Side-chain replacements in a minibinder against inorganic pyrophosphatase

The target is a bacterial inorganic pyrophosphatase: MADEEKGLERLLALMFQAHPWHGISAGEDAPSVVNAYVEIVPTDAVKYELDKASGHLKVDRPQRFSSFPPTLYGFIPQTFCGMRVAELCHPSGGGQVRGDGDPLDICVLTERPASHADFLVRAKPIGGLRMVDGNEADDKIIAVLENDVAYGHIQDVKDAPPGLVERLQHYFLSYKQLPHENPRRVEIADVYDRDAALETIRRSFEDYRARYGAPEDRVNELRRLLAQQIK

The starting minibinder is: SAFTARQLAAIQRQLRKIKRAFRKMLLEPAPGHSEEDDREYAAAAQETVRLLVELLMMIRRFRAINDANGGGDGHHHH

All structures and binding outcomes here are computed predictions, with no affinity measurements behind them.

The first variant changes the binder's methionine 25 to tyrosine in helix 1 and aspartate 37 to glutamate in helix 2, and is predicted to be advantageous. Tyr25 keeps methionine's contact with target Leu222, and adds packing and hydrogen bonds with target Arg218. Glu37 just reaches target Arg211, where aspartate had no steady partner. Either could contribute, and both enter the baseline, the design on which further variants are built.

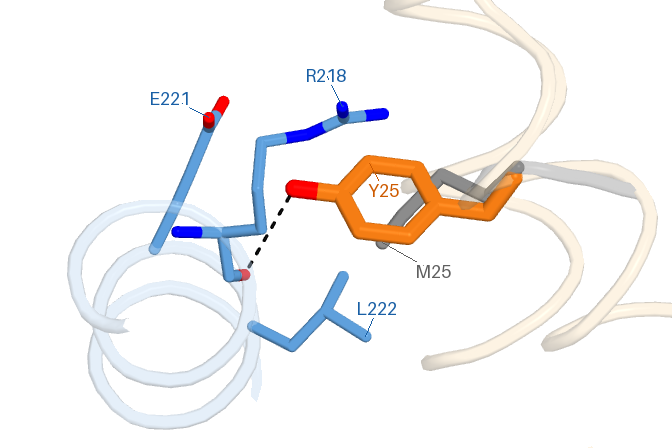
Methionine 25 to tyrosine beside target Arg218, Glu221 and Leu222, with the old side chain gray, the new one orange and target residues blue. These views use one predicted model apiece and draw its polar contacts as dashes; a bond that most other predictions lack is treated as absent in the text.

Changing leucine 15 to glutamate, arginine 23 to tyrosine and leucine 27 to asparagine, all in helix 1, is predicted to be advantageous. Arg23 touched only target Ser54, whereas Tyr23 lies against the target's Met15, His19 and Ala53 to Gly55, and hydrogen-bonds to the Met15 backbone. Asn27 trades packing on target Ala53 for hydrogen bonds to target His22 and the Lys52 backbone. Glu15 loosens contact with target Leu11. The broad ring and new polar bonds plausibly explain the gain, and all three replacements join the baseline.

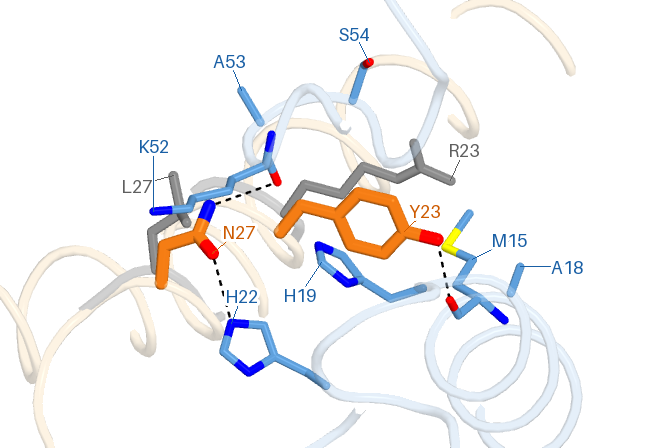
Arginine 23 to tyrosine and leucine 27 to asparagine near target Met15, His19, His22 and Lys52 to Ser54.

In helix 2, valine 53 to alanine with arginine 63 to serine is predicted to be tolerated, leaving the baseline unchanged. Either residue at 53 only grazes target Leu226 and Gln229. Ser63 gives up a salt bridge to target Glu4, suggesting that this peripheral charge pair is dispensable.

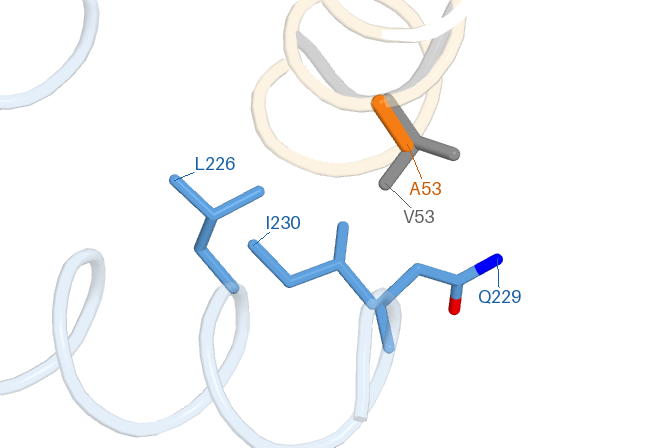
Valine 53 to alanine near target Leu226, Gln229 and Ile230.

The next variant takes tyrosine 25 to tryptophan, asparagine 27 to tyrosine and, in the loop between the helices, proline 29 to tyrosine. It is predicted to be severely damaging and is discarded. Tyr27 rests on target Trp21 and Lys52 without asparagine's hydrogen bonds, while Trp25 still covers target Arg218 and Leu222. Tyr29 leaves target Arg211, and the loop loses its bonds to that stretch of backbone, perhaps because the added bulk displaces it.

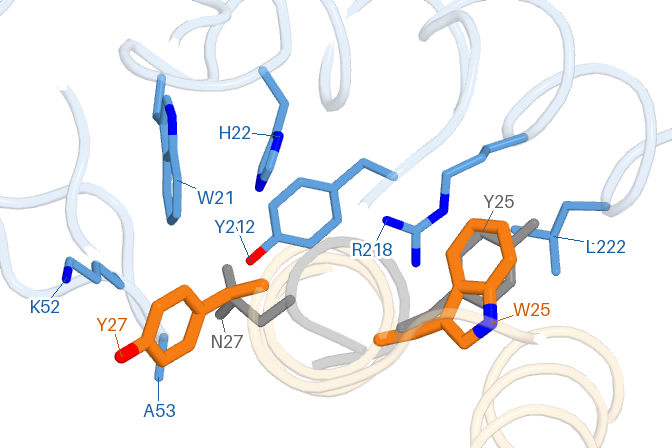
Asparagine 27 to tyrosine and tyrosine 25 to tryptophan near target Trp21, His22, Lys52, Arg218 and Leu222.

Isoleucine 18 to leucine in helix 1, with alanine 45 to leucine and arginine 63 to leucine in helix 2, is predicted to be tolerated but is not adopted. Leu18 preserves packing on target Met15, and Leu63 forfeits the bridge to target Glu4. Leu45 settles against target Glu221, Leu222 and Leu225, but other helix 2 contacts fade, possibly cancelling the benefit.

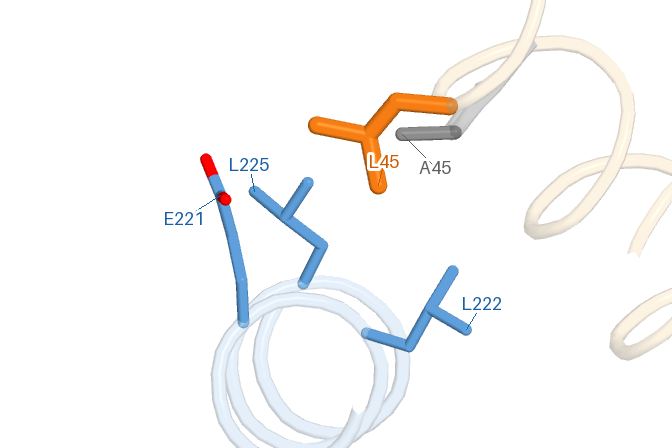
Alanine 45 to leucine beside target Glu221, Leu222 and Leu225.

Pairing leucine 26 to histidine, in helix 1, with histidine 33 to tyrosine, in the loop, is predicted to be damaging, so the baseline stands. His26 retains target Phe16 and His22 and adds Arg218, but a polar ring may suit the nonpolar Phe16 less than leucine does. Tyr33 keeps a hydrogen bond to the target's Ala210 backbone while losing packing on Arg211.

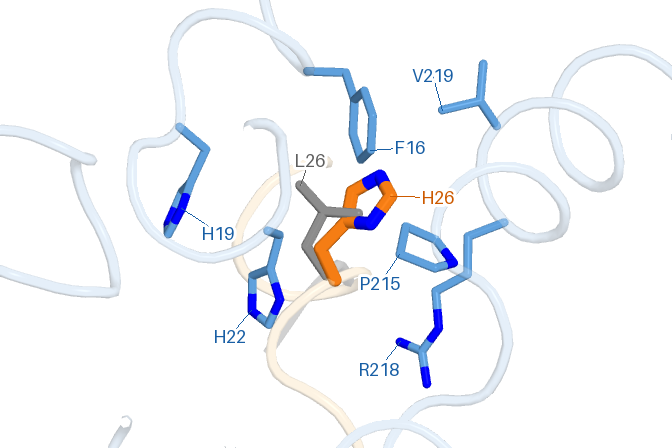
Leucine 26 to histidine near target Phe16, His19, His22 and Arg218.

With proline 29 to arginine, plus valine 49 to alanine and leucine 56 to phenylalanine in helix 2, the combination is predicted to be tolerated, and none is retained. Arg29 still contacts target Arg211 despite their like charges. The smaller Ala49 keeps target Leu225 but loses Leu226 and Gln229. Phe56 meets the same target residues as leucine, including Leu8 and Ile230, so this site appears to accept a larger hydrophobic group.

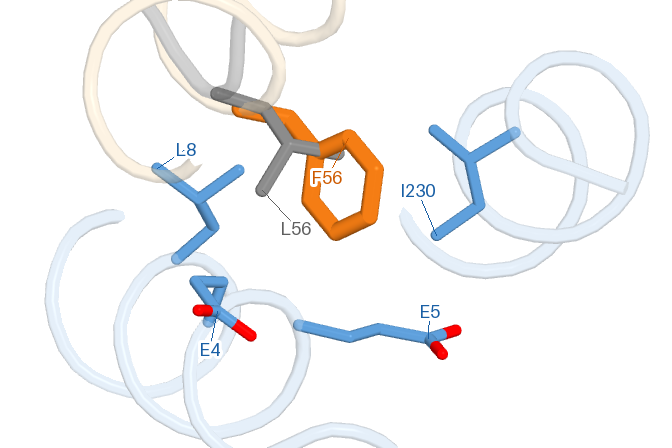
Leucine 56 to phenylalanine beside target Glu4, Glu5, Leu8 and Ile230.

A variant combining tyrosine 23 to methionine, alanine 30 to leucine in the loop and alanine 45 to valine is predicted to be damaging and is dropped. Of tyrosine's target partners, Met23 keeps only His19. Leu30 preserves the backbone bond to target Arg211, and Val45, like alanine, hardly engages the target. Losing the ring and its hydroxyl is the likeliest cause.

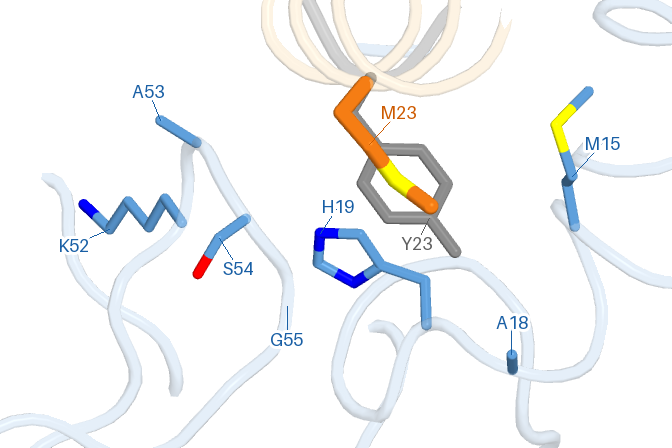
Tyrosine 23 to methionine near target Met15, His19 and Ala53 to Gly55.

Phenylalanine 22 to methionine in helix 1, together with proline 29 to isoleucine, is predicted to be tolerated, with no change of baseline. Met22 occupies the same hydrophobic patch, formed by target Leu12, Met15, Phe16 and Leu222, which therefore seems not to require a ring. Ile29 takes over proline's contact with target Arg211.

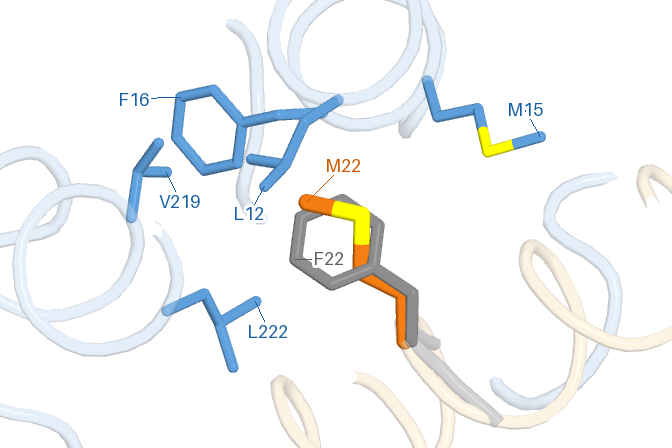
Phenylalanine 22 to methionine among target Leu12, Met15, Phe16 and Leu222.

Together, tyrosine 23 to lysine and, in helix 2, leucine 55 to isoleucine and leucine 56 to glutamate are predicted to be severely damaging, and are rejected. Lys23 merely brushes target His19, and Ile55 loses target Leu8. Glu56 gives up target Ile230 and brings a negative charge close to target Glu4. Lost packing and repulsion could both contribute.

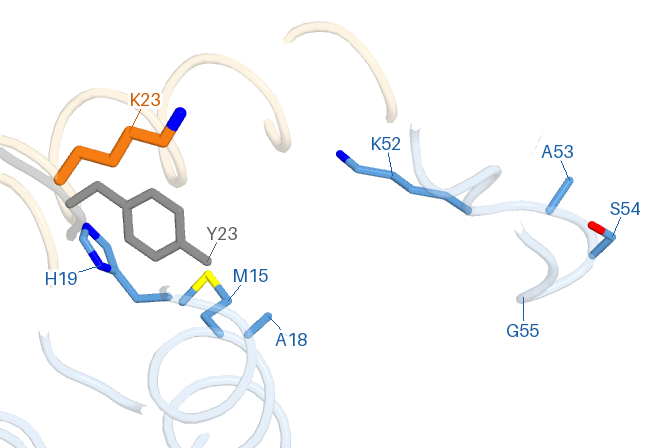
Tyrosine 23 to lysine near target Met15, His19 and Ala53 to Gly55.

Tyrosine 25 to tryptophan, now with proline 29 to glutamine, is predicted to be tolerated, and the baseline stays. Trp25 holds target Arg218 and Leu222, while Gln29 adds hydrogen bonds to target Arg211. The earlier damage in a Trp25 variant thus probably came from tyrosine at 27 or 29.

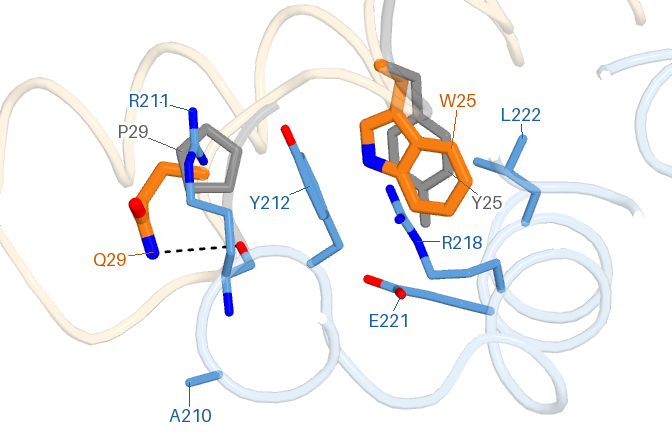
Tyrosine 25 to tryptophan and proline 29 to glutamine near target Arg211, Arg218, Glu221 and Leu222.

For tyrosine 25 to phenylalanine with glutamate 28 to glutamine in the loop, the change is predicted to be tolerated, and neither is kept. Phe25 packs as tyrosine did, so the hydroxyl's bond to the target Arg218 backbone looks optional. Residue 28 bonds to Arg218 through its own backbone, which glutamine supplies equally well.

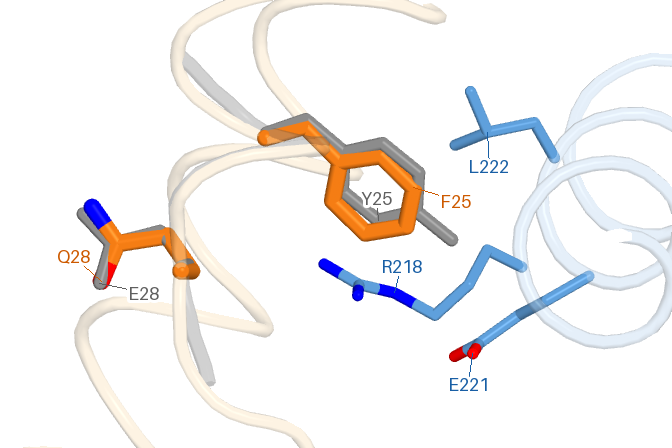
Tyrosine 25 to phenylalanine and glutamate 28 to glutamine near target Arg218, Glu221 and Leu222.

Introducing leucine 26 to tyrosine and alanine 30 to proline is predicted to be severely damaging, and both are set aside. Tyr26 adds contacts with target His19 and Arg218, but the binder's Lys19 and Tyr23 lose packing on target Met15, hinting at crowding. Pro30 loses the backbone bond to target Arg211, probably because proline has no amide hydrogen to donate.

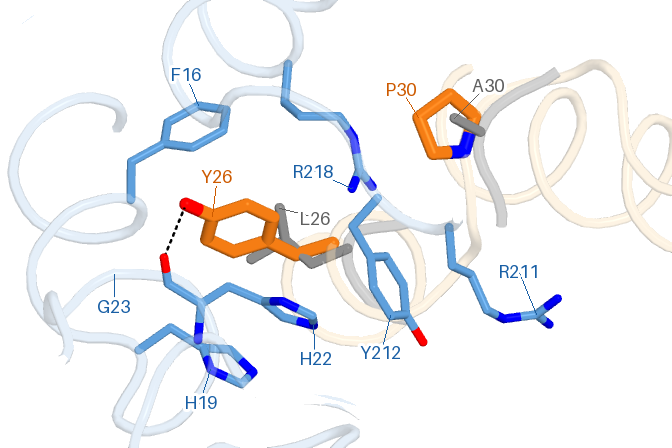
Leucine 26 to tyrosine and alanine 30 to proline near target Phe16, His22, Arg211, Tyr212 and Arg218.

Tyrosine 25 to histidine, alongside arginine 50 to lysine in helix 2, is predicted to be tolerated without displacing the baseline. His25 keeps its backbone bond to target Arg218 and packs only on target Leu222, which apparently suffices. Neither residue at 50 steadily contacts the target.

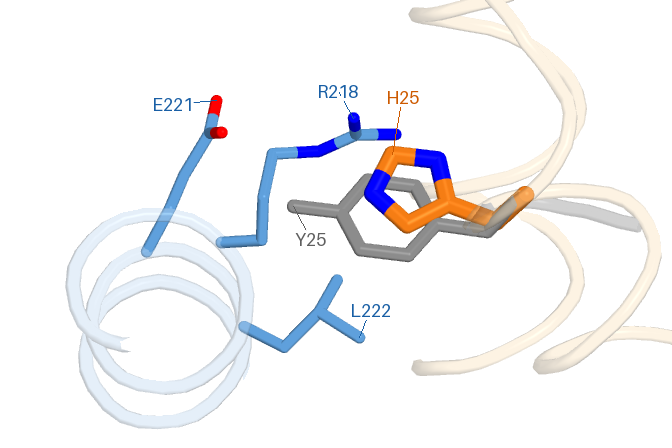
Tyrosine 25 to histidine beside target Arg218, Glu221 and Leu222.

Combining tyrosine 25 to phenylalanine, alanine 30 to leucine and histidine 33 to aspartate is predicted to be tolerated, and the baseline holds. Phe25 and Leu30 keep their backbone bonds to target Arg218 and Arg211, respectively, while Asp33 loses steady target contact. His33 thus seems expendable, pointing to His26 in the earlier damaging pair. Leu30's acceptance likewise strengthens the suspicion against Met23.

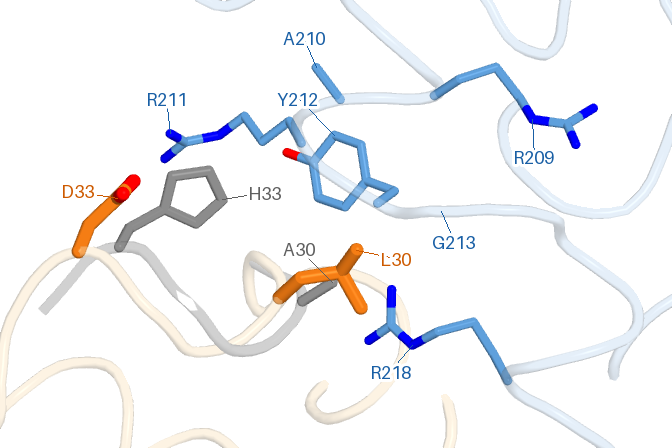
Alanine 30 to leucine and histidine 33 to aspartate near target Ala210 to Gly213 and Arg218.

Isoleucine 18 to lysine with leucine 55 to isoleucine is predicted to be severely damaging and is not carried forward. The binder shifts position, and its Phe22 loses target Leu12. Lys18 still touches target Met15, but puts a charge beside a nonpolar side chain. Ile55 again loses target Leu8. Both variants containing Ile55 fare badly, though neither tests it alone.

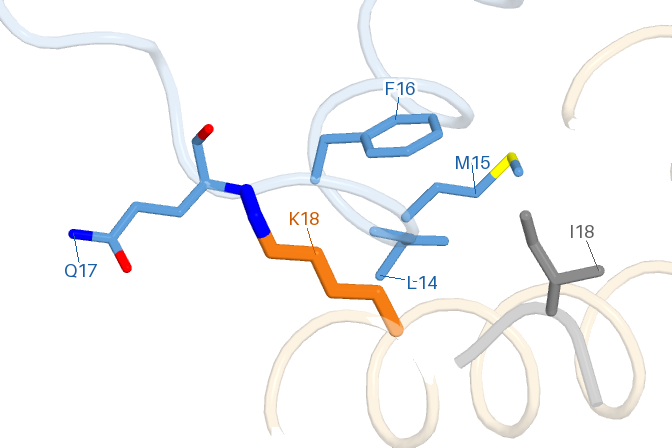
Isoleucine 18 to lysine near target Leu14 to Gln17, with the old binder laid onto the new pose.

The best design carries Glu15, Tyr23, Tyr25, Asn27 and Glu37, and is predicted to bind far better than the start: SAFTARQLAAIQRQERKIKRAFYKYLNEPAPGHSEEEDREYAAAAQETVRLLVELLMMIRRFRAINDANGGGDGHHHH

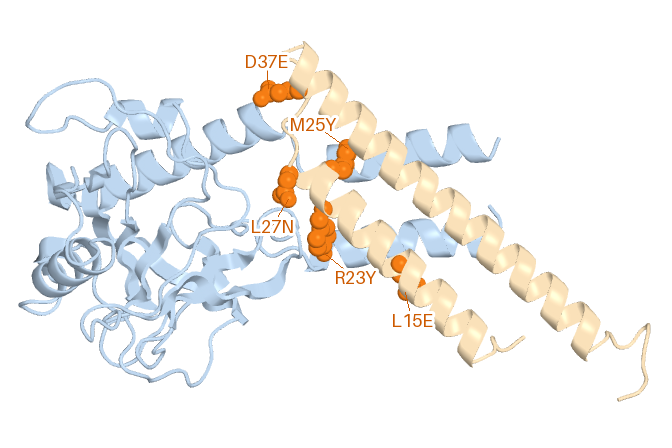
The final complex, with the target pale blue, the binder pale orange and side chains that differ from the start as orange spheres.

For this target, the predictions favor hydrophobic side chains at binder positions 18, 22, 26, 52, 55 and 56, covering the target's Leu8, Leu12, Met15 and Phe16. Leucine is the safest choice at 26 and 55. They also favor tyrosine at 23 to span target Met15 and Ala53 to Gly55, a ring at 25 against target Leu222, and asparagine at 27 to hydrogen-bond with target His22 and Lys52. Position 30 should keep its backbone bond to target Arg211, which also forms a salt bridge with binder Glu37. Binder positions 33, 50, 53 and 63 appear more forgiving. Although the evidence comes from combined replacements, the predictions argue against charges at 18 or 56, flexible chains at 23, polar rings at 26, tyrosines at 27 and 29 together, proline at 30 and isoleucine at 55.